# Mutating a minibinder against a Thermodesulfobacterium DUF721 protein

Target, a DUF721 domain-containing protein from Thermodesulfobacterium (possibly a single domain): MFSFKEILKELNLPPEVKKSIIALELAQKNWEKVIHPDFFKKTKPYSFNHGTLVIEVPNHYYLQILSSQALEILERLESFAPSDLKPLFKNLKFIINPSLEKET

Starting minibinder, 74 residues: SERNEKLVEAFRRISDFIFRSFLEIGDVEAALRRFREAERSVLSKLTGDDAEEKRKIIEDEKKKFYEKIRKALQ

Structure prediction before any mutation:
Amino acid sequence: MFSFKEILKELNLPPEVKKSIIALELAQKNWEKVIHPDFFKKTKPYSFNHGTLVIEVPNHYYLQILSSQALEILERLESFAPSDLKPLFKNLKFIINPSLEKET
Amino acid sequence: SERNEKLVEAFRRISDFIFRSFLEIGDVEAALRRFREAERSVLSKLTGDDAEEKRKIIEDEKKKFYEKIRKALQ
Repeated sequence: MFSFKEILKELNLPPEVKKSIIALELAQKNWEKVIHPDFFKKTKPYSFNHGTLVIEVPNHYYLQILSSQALEILERLESFAPSDLKPLFKNLKFIINPSLEKET
Repeated sequence: SERNEKLVEAFRRISDFIFRSFLEIGDVEAALRRFREAERSVLSKLTGDDAEEKRKIIEDEKKKFYEKIRKALQ
């Protein structure tokens, strides 16, 4: 079996690095289910470090809206976490990338 | 081999993750350590007739990773 997750399990990497890569992959794969349809096309998970998912947003309006929904976003993300990795998503951090405004 | 190709693809994705984490945290020593650990692990798993070809690809990825780190520190 050659899936990314199975390869990752076979690699000799620190467990925290593996956990973080899995968390980012889970957020990316399920992003359309995590973020309201009005906002998911111009936002994306960027990185994950020590329980914090970093999300790229295009401007301060998106930042304000998604920040107001942070608890709901965290609950949805955590619903995708395997039970052996919970609690996985603890916090959100938003960074502004204006280039996302040009995405369609 | 399909296995070796998936190992190289996995290495590229892991390298990208390490670089993005470095940009966020700023810890170059941790980034280089994590990268070397990933490189060593992937290289140890490459076997078969195309292993040498894939090692050369890993070396190219290493050069790209160090260049990205170097540019980010400027």

The binder's first helix runs from the target's Phe2 and Phe4, past helical Ile21 and Leu24, to strands bearing Tyr46, Asn49 and Lys93. Its second helix meets the target's Leu11–Pro14 loop. All structures and binding changes here come from computational prediction, not bench measurement. Every mutation is in the binder, and the starting design is the first lead.

## Glutamine in place of Lys6, glutamate in place of Ala10

According to the structural model, this pair sharply decreases binding. In the lead's first helix, Lys6 rests against the target's Phe2 and Ile7, and Ala10 against its Phe4. The candidate cannot be placed reliably. A charge beside that aromatic ring may be costly, but neither mutation is tested alone.

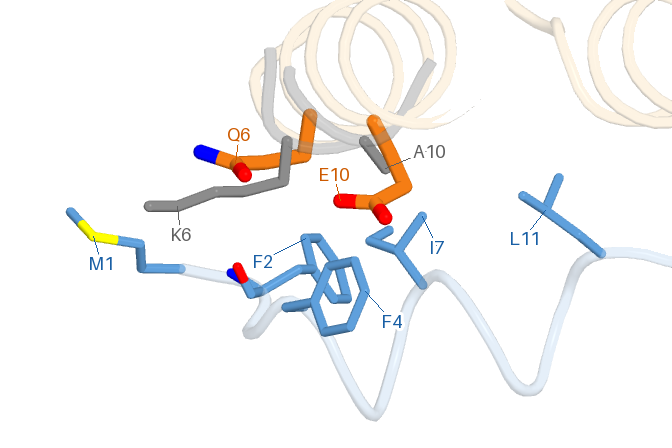
Gln6 and Glu10 near the target's Phe2, Phe4 and Ile7, with old side chains gray, new ones orange and target residues blue. Throughout, dashed lines are the polar contacts of just the one model drawn; the discussion ignores those that don't recur across predictions.

## Tyrosine in place of Leu23, arginine in place of Glu24

What this pair does, in the prediction, is greatly reduce binding. Leu23 grazes the target's Tyr46, while Tyr23 finds no consistent partner. Arg24 hydrogen-bonds to Tyr46, but gives up Glu24's contact with the target's Val54 and salt bridge to its Lys93. The binder's Ser21 also loses its hydrogen bond to the target's Asn49.

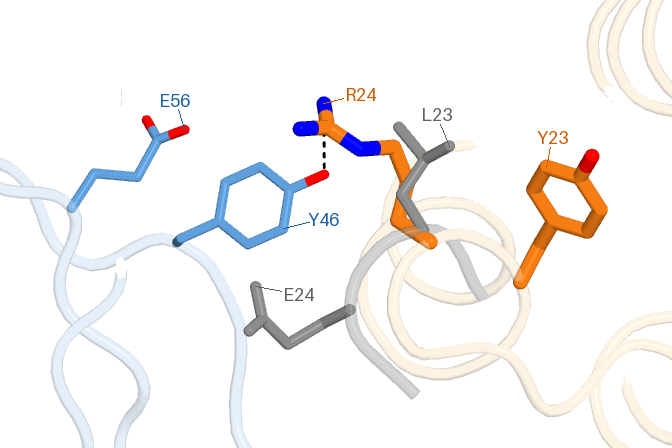
Tyr23 and Arg24 near the target's Tyr46 and Glu56, with the old binder overlaid on the new pose.

## Arginine in place of Glu24

By the model's reckoning, this candidate is a far weaker binder than the current lead, and its position is uncertain. The charge reversal is thus damaging even without Tyr23, probably because a positive side chain cannot pair with the target's Lys93.

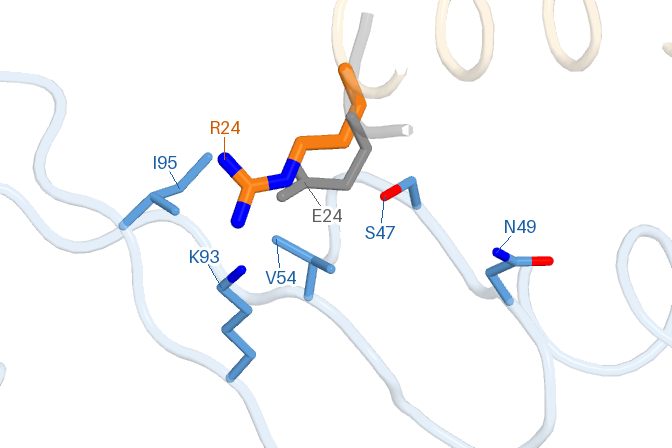
Arg24 with the target's Asn49, Val54, Lys93 and Ile95.

## Phenylalanine in place of Ser21

Carrying Phe21, the modelled complex appears much less stable than the current lead. Serine's hydroxyl bonds to the target's Asn49, whereas the ring makes no lasting contact, and the binder's Ile25 loses Asn49 too. A small polar group seems better suited to that amide.

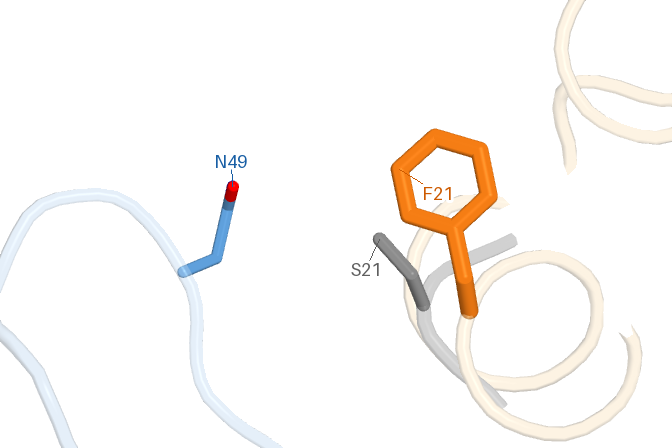
Phe21 with the target's Asn49.

## Valine in place of Arg20

According to the model, valine here strongly decreases binding. Arg20 lies against the target's Tyr46 and hydrogen-bonds to its backbone. Valine still touches Tyr46, but its side chain has no donor for that bond, which likely explains the loss.

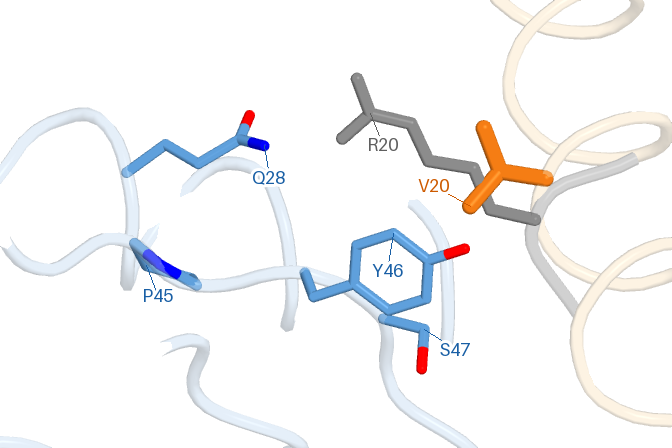
Val20 with the target's Gln28, Pro45, Tyr46 and Ser47.

## Tyrosine in place of Ile14

The predicted effect of Tyr14 is a steep drop in binding. Ile14 nestles among the target's Phe4, Leu8 and Ile21, and with tyrosine no dependable arrangement emerges. This hydrophobic hollow may have no room for a large ring with a polar tip.

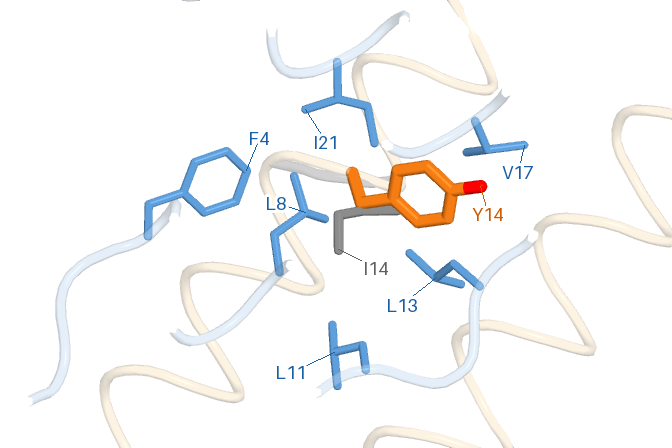
Tyr14, overlaid on the earlier design's pose, with the target's Phe4, Leu8 and Ile21.

## Valine in place of Arg20, arginine in place of Lys45

The model rates this candidate a far weaker binder than the current lead. On the second helix, Lys45 only brushes the target's Glu10 and Leu11, while Arg45 engages both and hydrogen-bonds to the Glu10 backbone. Val20 touches the target's Tyr46 and Ser47 but again lacks arginine's backbone bond, and the added contacts apparently cannot compensate.

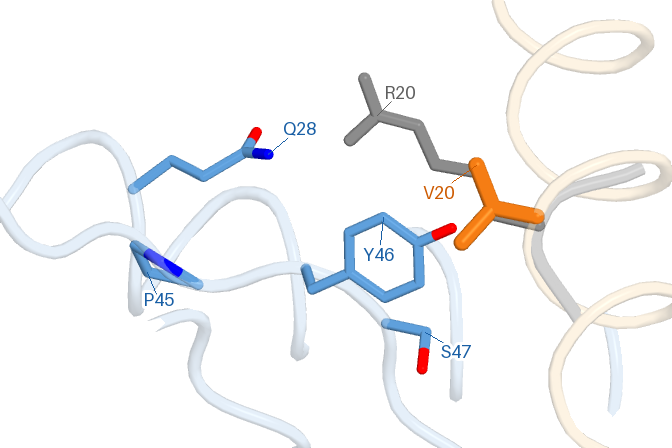
Val20 with the target's Gln28, Pro45, Tyr46 and Ser47.

## Methionine in place of Glu37

With Met37, the computed complex appears more stable than the current lead. Glu37, on the second helix, meets the target's Pro14, and methionine reaches its Leu13 as well. The binder's Ile14 also gains Leu13, and its Lys45 settles against the target's Leu11. A flexible nonpolar chain plausibly suits this greasy loop better than a carboxylate. This candidate becomes the lead.

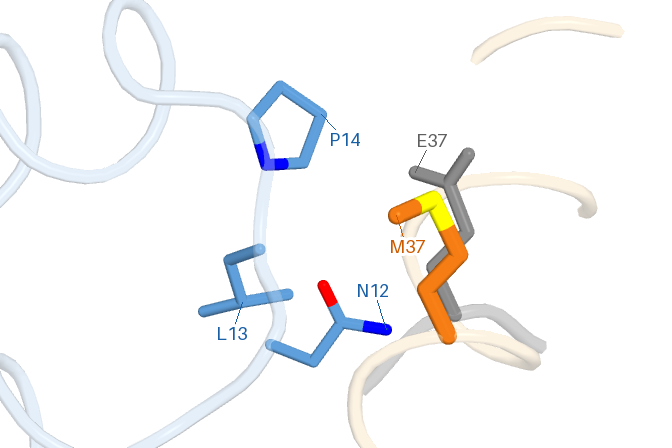
Met37 with the target's Asn12, Leu13 and Pro14.

## Glutamate in place of Arg20, glycine in place of Leu23

According to the model, these mutations greatly decrease binding, and no reliable pose results. Both original residues touch the target's Tyr46, Leu23 only lightly. Glutamate cannot donate arginine's hydrogen bond, and glycine may loosen the helix, though their effects cannot be separated.

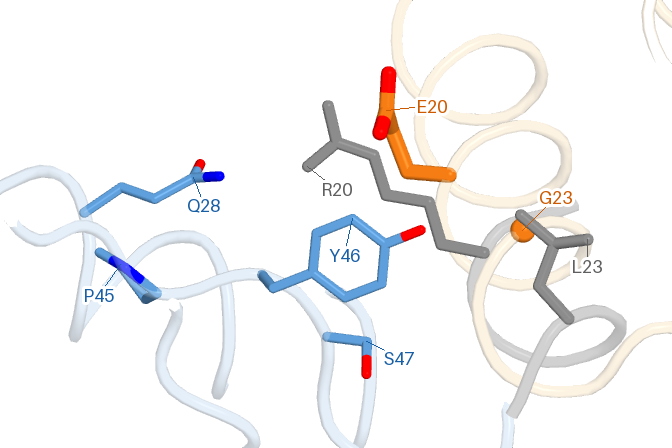
Glu20 and Gly23 with the target's Gln28, Pro45, Tyr46 and Ser47.

## Glutamate in place of Arg13, histidine in place of Arg20

What these mutations do, computationally, is cut binding severely, leaving the complex poorly defined. Arg13 lies against the target's Phe4 and forms a salt bridge with its Glu25, which a glutamate would be expected to repel. Histidine may be too short to reach the target's Tyr46 backbone. Either could be responsible.

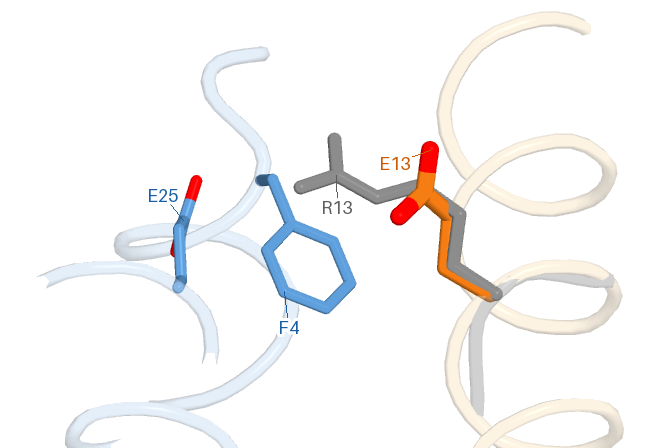
Glu13, overlaid on the earlier design's pose, with the target's Phe4 and Glu25.

## Serine in place of Glu2, lysine in place of Arg3

By the model's reckoning, this candidate is about as good a binder as the current lead. Both original residues touch the target's Phe2. Ser2 nearly loses that contact, while Lys3 keeps it and adds a salt bridge to the target's Glu10. These changes may offset each other, or the helix tip may matter little. Neither is kept.

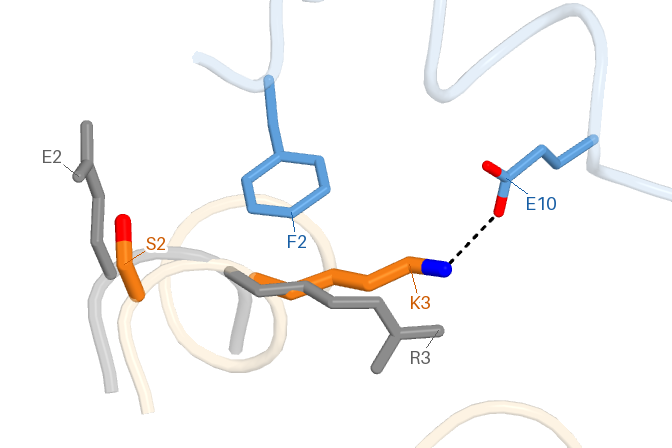
Ser2 and Lys3 with the target's Phe2 and Glu10.

## Leucine in place of Phe17

Carrying Leu17, the predicted complex appears less stable than the current lead. Leucine touches the same target residues as phenylalanine, namely Ser20, Ile21 and Leu24, but the binder's Ile14 slips from the target's Phe4 and Ile21. Despite new contacts near the binder's N-terminus, the smaller side chain seems to seat the helix less well.

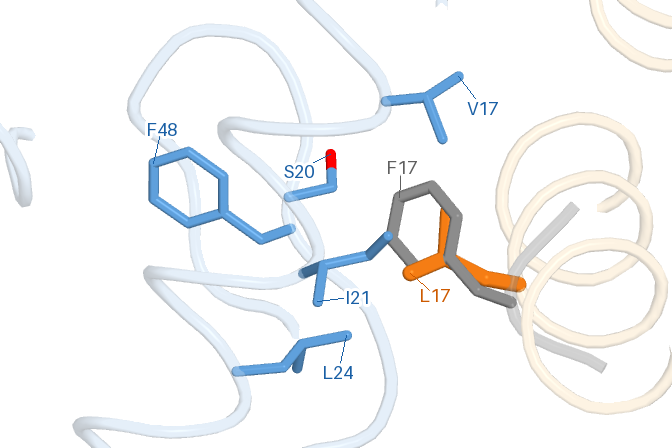
Leu17 with the target's Ser20, Ile21, Leu24 and Phe48.

## Glutamate in place of Ile25, aspartate in place of Arg34

According to the model, this pair increases binding. The binder's Glu25 touches the target's Asn49, as isoleucine does. Arg34 leans on the target's Val17, whereas the shorter Asp34 only skims Leu13, Pro14 and Val17, and the binder's Met37 gains the target's Asn12. The contacts do not clearly explain the improvement or assign it to either mutation. Both pass into the new lead.

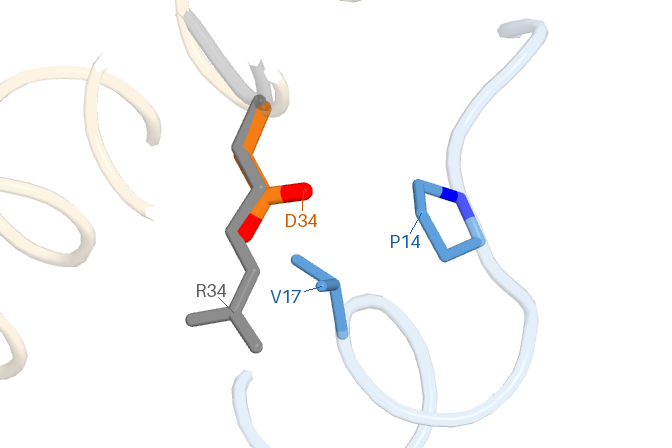
Asp34 with the target's Pro14 and Val17.

## Arginine in place of Glu25

What Arg25 does is leave predicted binding about as it was. Like glutamate, it touches the target's Asn49, while the binder's Glu24 shifts from the target's Tyr46 toward its Lys93. The sign of the charge here seems unimportant, and the lead keeps Glu25.

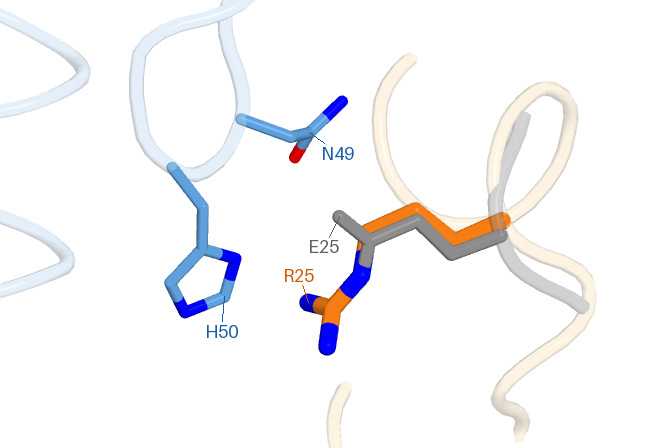
Arg25 with the target's Asn49 and His50.

## Methionine in place of Arg20

The model judges this candidate a much weaker binder than the current lead. Methionine keeps contact with the target's Tyr46 but lacks the backbone hydrogen bond. The binder's Glu24 leaves the target's Tyr46 and Val54 and bonds to its Ser47. With a long nonpolar chain faring poorly like valine, arginine's polar head looks important.

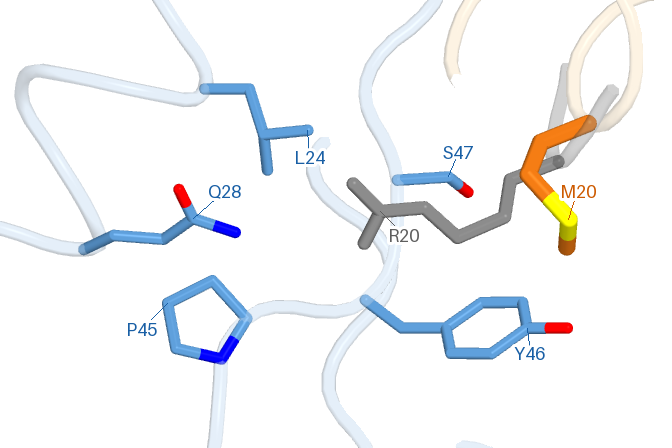
Met20 with the target's Leu24, Gln28, Tyr46 and Ser47.

## Lysine in place of Arg3, alanine in place of Lys6

With these mutations, the modelled complex appears about as stable as the current lead, which stays. Lys3 retains the target's Phe2 and again pairs with its Glu10. Ala6 keeps Lys6's contact with Phe2 and adds the target's Ile7. Lysine seems dispensable at position 6, hinting that the earlier loss with Gln6 owes more to the accompanying glutamate in place of Ala10.

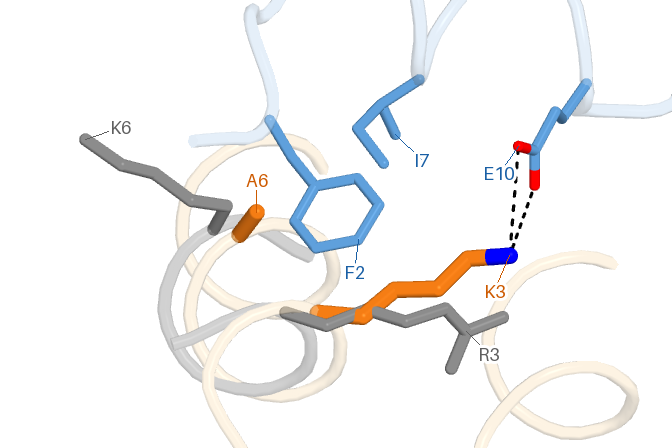
Lys3 and Ala6 with the target's Phe2, Ile7 and Glu10.

## The final design

The best design carries Met37, Glu25 and Asp34. It has a confidently modelled interface and is predicted to bind far better than the start.

Final sequence: SERNEKLVEAFRRISDFIFRSFLEEGDVEAALRDFRMAERSVLSKLTGDDAEEKRKIIEDEKKKFYEKIRKALQ

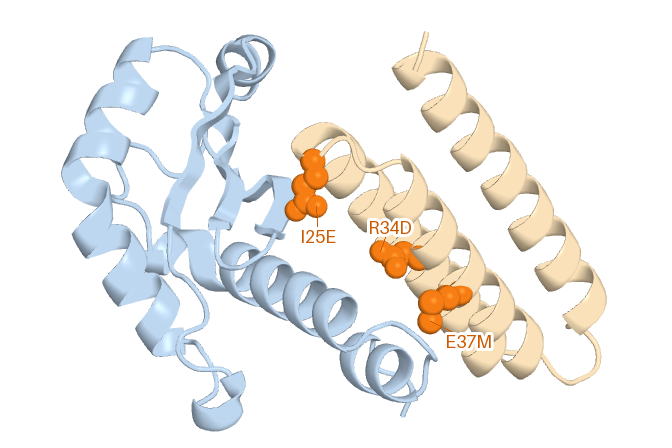
The final complex, with the target pale blue, the binder pale orange and side chains that differ from the start as orange spheres.

## What this target wants

The predictions favor a fitted hydrophobic core: binder Ile14 among the target's Phe4, Leu8, Leu13 and Ile21, and binder Phe17 against its Ser20, Ile21 and Leu24. On the second helix, they prefer nonpolar Met37 to glutamate against the target's Asn12–Pro14 stretch.

Along the target's strands, they favor specific polar partners: binder Arg20 for the Tyr46 backbone, small Ser21 for Asn49 and acidic Glu24 for Lys93. Small Ala10 beside the target's Phe4 and positive Arg13 beside its Glu25 also look worth keeping, although both are changed only in pairs. Likewise, binder Glu25 and Asp34 are favored together, with neither's share known.

Binder positions 2, 3 and 6 tolerate some change, and position 25 accepts either charge. The predictions argue against tyrosine at 14, leucine at 17, a bulky ring at 21, a positive charge at 24 and every tested replacement of Arg20.